A histidine flanked by two phenylalanines marks the site considered here, a largely helical, leucine-rich surface of a bacterial glycosyl transferase. It is paired with variants of a 72-residue minibinder. Nothing has been measured at the bench: all structures and all effects on binding are computed predictions.

Target sequence: MGKITFVPVGGLANRMRAVASAVTLAAKTDSELSVVWFQDWALNAPFGRLFKPVDRKIACLRDASRLDYALLDRPRSKNFHFPLLFQKLTFKSCLYERSITPLCNRHFDFERWAKEGGCVYMASYTAFQPYDYAWISRLFVPVEEIMEEVESRCRNFPDKMIGVHIRRTDNLASIRQSPIGLFYQKLDEEIKEDDKVGIYLATDSEEVKQVMKERYGDRIFSSGKQADRSSLEGIREGVADMYTLARTQKVYGSFQSSFSDMAAQIGGAPLEILKL

Starting binder: LDETWEEFVRLMFENGDQGESREELMRKFKKTDEEQGFSGEELRKHFKEFMHAYDSYMGGSSSSDDDLDSFF

Backbone model:
Amino acid sequence: MGKITFVPVGGLANRMRAVASAVTLAAKTDSELSVVWFQDWALNAPFGRLFKPVDRKIACLRDASRLDYALLDRPRSKNFHFPLLFQKLTFKSCLYERSITPLCNRHFDFERWAKEGGCVYMASYTAFQPYDYAWISRLFVPVEEIMEEVESRCRNFPDKMIGVHIRRTDNLASIRQSPIGLFYQKLDEEIKEDDKVGIYLATDSEEVKQVMKERYGDRIFSSGKQADRSSLEGIREGVADMYTLARTQKVYGSFQSSFSDMAAQIGGAPLEILKL
Amino acid sequence: LDETWEEFVRLMFENGDQGESREELMRKFKKTDEEQGFSGEELRKHFKEFMHAYDSYMGGSSSSDDDLDSFF
Repeated sequence: MGKITFVPVGGLANRMRAVASAVTLAAKTDSELSVVWFQDWALNAPFGRLFKPVDRKIACLRDASRLDYALLDRPRSKNFHFPLLFQKLTFKSCLYERSITPLCNRHFDFERWAKEGGCVYMASYTAFQPYDYAWISRLFVPVEEIMEEVESRCRNFPDKMIGVHIRRTDNLASIRQSPIGLFYQKLDEEIKEDDKVGIYLATDSEEVKQVMKERYGDRIFSSGKQADRSSLEGIREGVADMYTLARTQKVYGSFQSSFSDMAAQIGGAPLEILKL
Repeated sequence: LDETWEEFVRLMFENGDQGESREELMRKFKKTDEEQGFSGEELRKHFKEFMHAYDSYMGGSSSSDDDLDSFF
């Protein structure tokens, strides 16, 4: 039986997709999977404060210990000495996050790699192979406090809800390719079709919240809390937003938004990316 | 620091096992540390510390520092 040590990298949705890919790889290669969840600038929160423990029959997922930071974190300039040495001596083969997209573009056989290696390490910021969306529901079950917040947000939803995810503060491509006018156009069409439709708005911009409320009034449901990746409360807010979007019947997302894609996967609803 | 290398070796075998010979492991250590910019006395010092920890973990006779230096 082989062994895969996996380090998800990036923001919340990227890590969720990456872990689902790793679970699929482990299942297809009859490998044990260990997932080490690091807190960093991209997502500064432990797994256990966001989600319930993962079923150990699927994977051993743990929050990184001090020793994991010294030895199992992905090699980079801030941790340059011990992680690379340790991993080169410990694992038959290592794949690091910077190589994943090029390997995917070349149709690299991750299954053969893991099977032949027997004991391997991988870090990834993306889904590196297809996975069953059902894995997401089994792997990522928000802690009760977060789900109670989600249920509270949904309590007064009308029968039909449209989810909207608009990312603005750190994504120039989204600002340029997904101007708010595209969202107005689609939402106006939805309202014309069903006058009682509600809109759940997930956004990192207080300006967007304000202009949407001015335009659509009581149709807008949104959180009063700030989501961001740098604080535990901001990241927990992001989880609540994602799972609330998952309760809507259709999701409109911004260009290159993995967040809206993950929300649609969780809820099983259609996703439409609005871009020029 | 010797206790740190002993912990390093123990964790190495807890997290994985390549099944490589002692000599293959010696070559990997040297190559990897050289790629990270270690050379000369620094490299030899780290290598000896690691190999003493490794040999102790495996339960074998520890090589002398002179024997380990001859690897280079």

In the starting model, the binder's first helix lays Trp5, Phe8 and Leu11 across target leucines and phenylalanines. Its second helix runs along target Leu84, Leu85 and Leu89 and reaches His81.

The first trial mutates Leu11 to Ala, and the predicted interaction gains strength over the starting design. In the first helix, the leucine lies against target Leu67, Leu71 and Phe86, whereas alanine reaches only Phe86. Lost packing does not explain a gain, though the smaller side chain may let the helix settle differently. This variant becomes the running best.

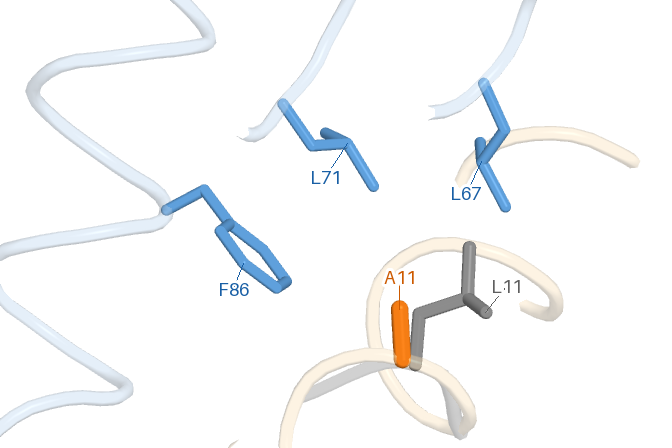
Leu11 to Ala beside target Leu67, Leu71 and Phe86, with the old side chain gray, the new one orange and target residues blue. In every panel, a dashed line is a polar contact in that particular model; the text counts only contacts that most of the models share.

If Asn15 to Phe and Gln36 to Asp are made together, binding is expected to be far poorer than for the running best. The new ring on the first helix keeps target Phe91 and adds Leu72 and Phe86. On the second helix, however, aspartate loses the glutamine's hydrogen bond to the backbone of target His81 and its packing against His81 and Leu84. Either the added bulk or a charge beside nonpolar residues could be responsible.

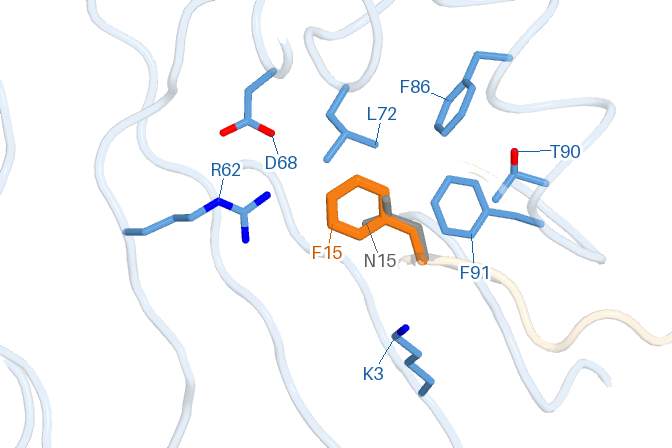
Asn15 to Phe, with target Lys3, Leu72, Phe86 and Phe91.

Against the target, the variant with Met12 to Phe and Phe38 to Asp is predicted to perform far worse than the running best. Binder Met12, in the first helix, ordinarily meets target Phe86 and Leu89, and the loop residue Phe38 rests on target His81. The variant cannot be placed reliably, so crowding at position 12 and lost aromatic packing at 38 remain conjectures.

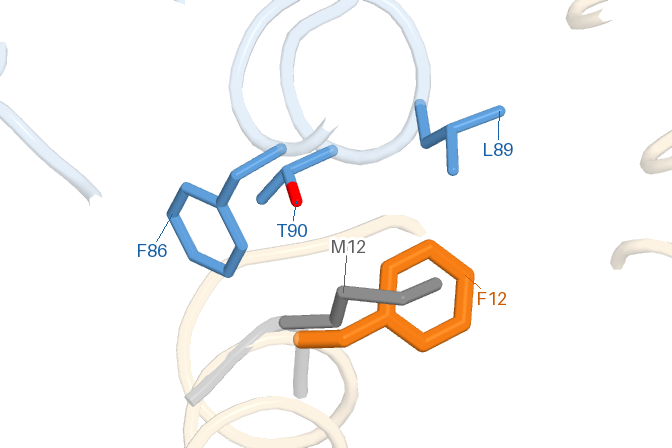
Met12 to Phe, near target Phe86, Leu89 and Thr90.

Computationally, the binder carrying Asp33 to Met binds comparably to the running best. From the second helix, aspartate only grazes target His81 and Leu85, while methionine settles against Leu85. The nonpolar pairing is chemically reasonable but apparently adds little alone, and the running best stands.

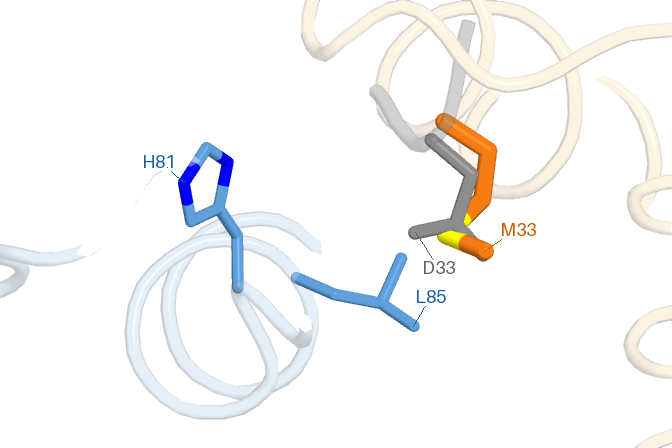
Asp33 to Met, with target His81 and Leu85.

With Phe38 to Lys and Phe50 to His, the modelled interaction loses much of the strength of the running best. The original rings, in a loop and the third helix, cover target His81 and Leu89 respectively. No dependable binding mode emerges for their more polar replacements, which suggests that at least one ring supports the interface or the binder's own fold.

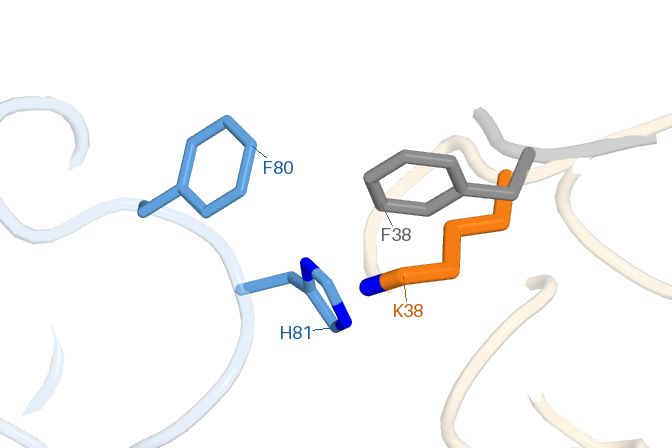
Phe38 to Lys, laid onto the earlier design's pose beside target Phe80 and His81.

If Gly16 is mutated to His, predicted binding becomes far poorer. This loop glycine has only marginal contact with target Thr90 and Cys119, yet its replacement alone leaves the complex uncertain. The loop may need a backbone conformation that glycine adopts easily, or may lack room for a ring.

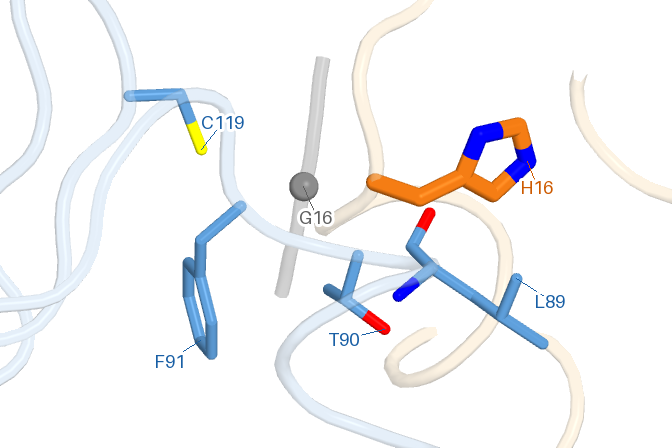
Gly16 to His, superposed on the earlier pose near target Thr90, Phe91 and Cys119.

The variant combining Asp17 to Pro with Lys28 to Tyr performs far worse in the calculation than the running best. Beforehand, the loop aspartate skirts target Thr90 and Cys119, and the second-helix lysine skirts target Lys88 and Leu89. The new contacts cannot be trusted; proline may overconstrain the loop, or tyrosine may crowd the interface.

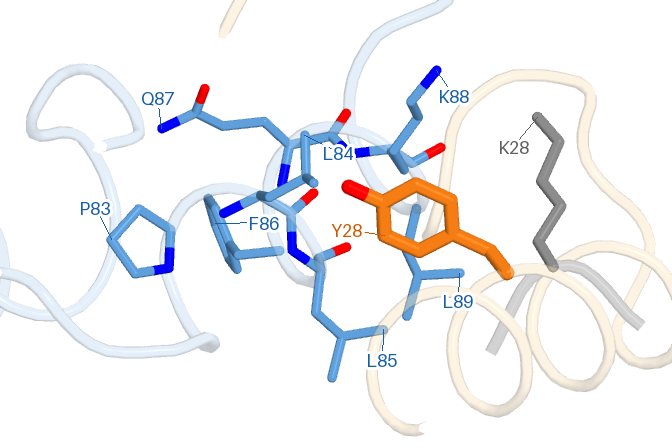
Lys28 to Tyr, overlaid on the earlier pose alongside target Leu85, Lys88 and Leu89.

Computationally, the binder carrying Gln18 to Arg and Asp33 to Lys binds very unfavorably compared with the running best. Both original residues touch the target only lightly. The loop arginine finds no stable partner, while the lysine lies on target Leu89 and hydrogen-bonds to the backbone of target Lys88 and Phe91. These bonds belong to a different binding orientation, so they cannot be read as additions to the existing interface.

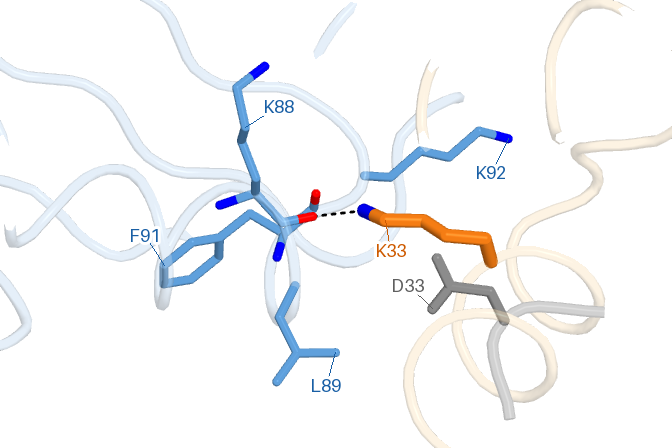
Asp33 to Lys near target Lys88, Leu89 and Phe91, with the old binder laid onto the new pose.

With Phe8 to Val and Ala11 to Ile, the predicted interaction weakens greatly against the running best. Binder Phe8 spans target Leu71, Phe82, Leu85, Phe86 and Leu89, and the alanine sits against Phe86. The variant has no well-defined placement. Valine is probably too short to replace the ring, isoleucine restores bulk at position 11, and both are beta-branched, which can destabilize a helix.

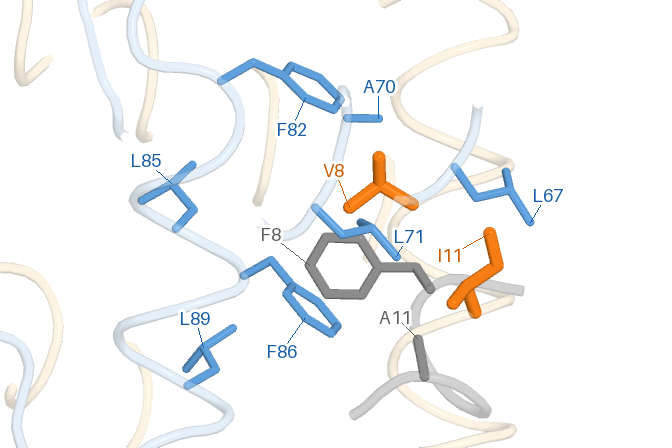
Phe8 to Val and Ala11 to Ile, among target Leu71, Phe82, Leu85, Phe86 and Leu89.

If Leu1 to Tyr and Phe29 to His are made, binding is expected to be poorer, so Ala11 remains the only mutation carried forward. The terminal tyrosine gives up the leucine's contact with target Phe82. In the second helix, histidine meets target Leu85 and Leu89 as phenylalanine does, but a polar ring may suit these leucines less well.

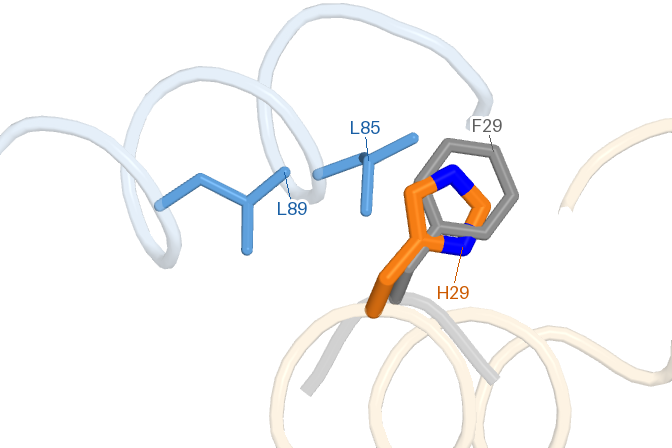
Phe29 to His, against target Leu85 and Leu89.

Against the target, the variant with Asp17 to Tyr and Asp33 to Met is predicted to perform better than the running best. Where the aspartates scarcely engage, tyrosine lies across target Leu89 and Thr90, and methionine again meets Leu85. Since the methionine alone makes little difference, the tyrosine probably supplies the gain, perhaps with its help. Both mutations are carried forward.

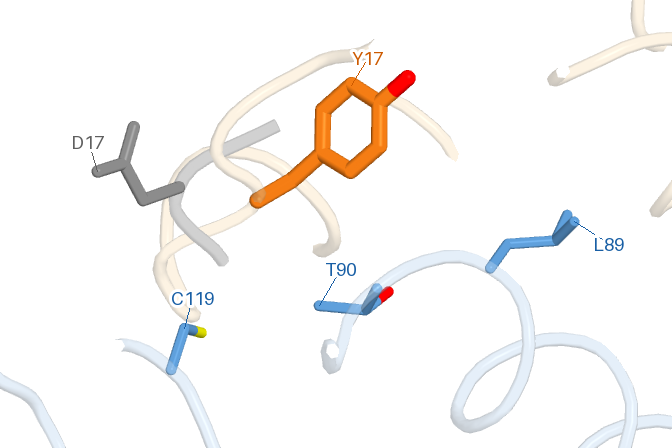
Asp17 to Tyr, with target Leu89, Thr90 and Cys119.

Computationally, the binder carrying Glu3 to Phe and Tyr17 to Phe binds favorably compared with the running best, and replaces it. Near the amino terminus, position 3 exchanges contact with target Leu67 for Leu71 and Phe82, while binder Asp2 gains a backbone hydrogen bond and Glu7 a salt bridge, both with target Arg66. The ring at 17 keeps target Thr90 but leaves Leu89. The new nonpolar packing at position 3 is a plausible cause, although neither mutation is tested alone.

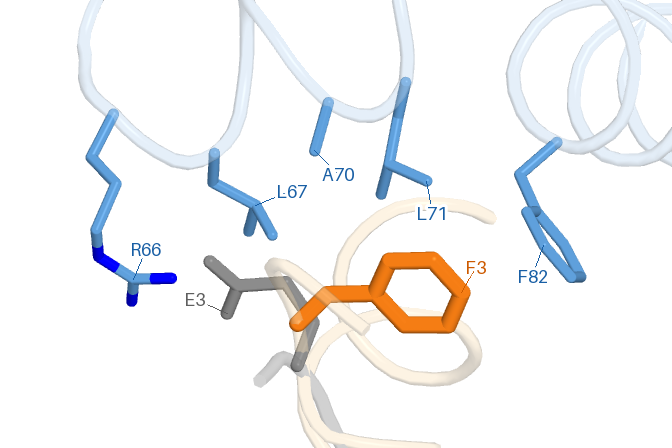
Glu3 to Phe, near target Arg66, Leu67, Leu71 and Phe82.

With Leu1 to Tyr and Gln36 to Gly, the modelled interaction keeps about the strength of the running best, and neither mutation is retained. This time tyrosine holds the contact with target Phe82. Glycine forfeits the hydrogen bonds to target His81 and the packing against Leu84, a loss perhaps offset by a new salt bridge between binder Asp2 and target Arg66.

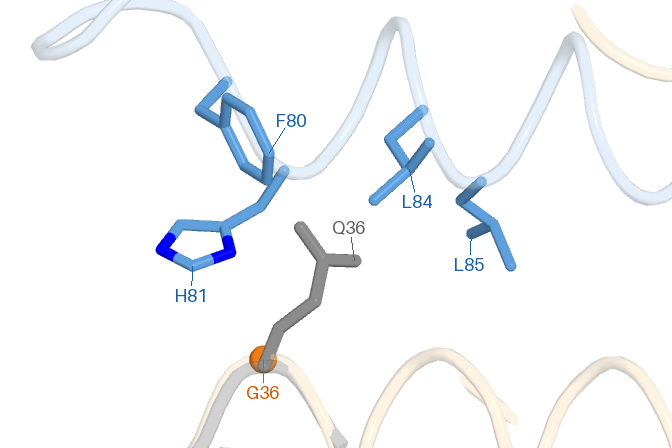
Gln36 to Gly, beside target Phe80, His81 and Leu84.

If Asn15 to Val and Met33 to Gln are made, predicted binding is comparable, and the running best is unchanged. Valine adds target Phe86 to the existing Phe91 contact, and glutamine reaches target Leu85 as methionine does. Elsewhere, binder Glu35 gains a salt bridge with target Lys88, while hydrogen bonding to target Lys3 and the His81 side chain lapses, so gains and losses may cancel.

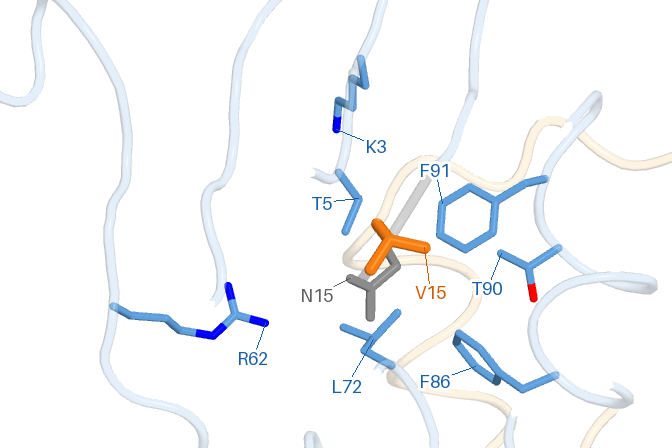
Asn15 to Val, with target Lys3, Phe86 and Phe91.

The best design overall carries Glu3 to Phe, Leu11 to Ala, Asp17 to Phe and Asp33 to Met. It is predicted to bind far better than the start, through a confidently modelled interface.

Final binder: LDFTWEEFVRAMFENGFQGESREELMRKFKKTMEEQGFSGEELRKHFKEFMHAYDSYMGGSSSSDDDLDSFF

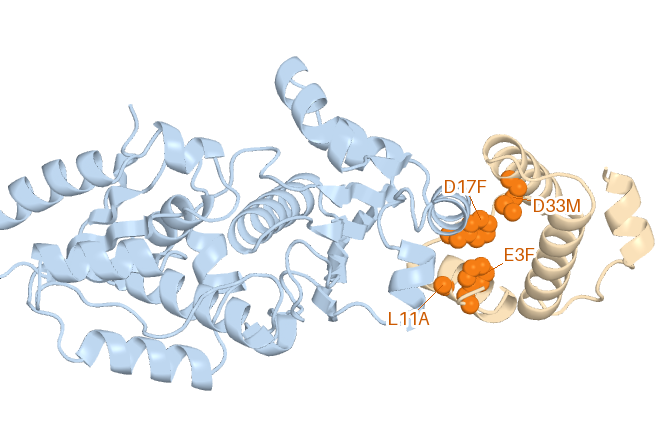
The whole final complex, with the target pale blue, the binder pale orange and side chains that differ from the start as orange spheres.

The predictions favor a binder that covers target Leu71, Phe82, Leu85, Phe86 and Leu89 with nonpolar side chains. On the binder, Phe8 lies at the center, accompanied by Trp5, Phe29 and Phe50, while Phe38 meets target His81. The preferred variants add aromatic rings at positions 3 and 17, with a small residue at 11 and glycine at 16. Positions 15, 33 and 36 tolerate some uncharged alternatives. Histidine at 16 is disfavored, and paired mutations, whose effects cannot be separated, argue against charge at 38, aspartate at 36, lysine at 33, proline at 17, and smaller or more polar replacements for the central phenylalanines.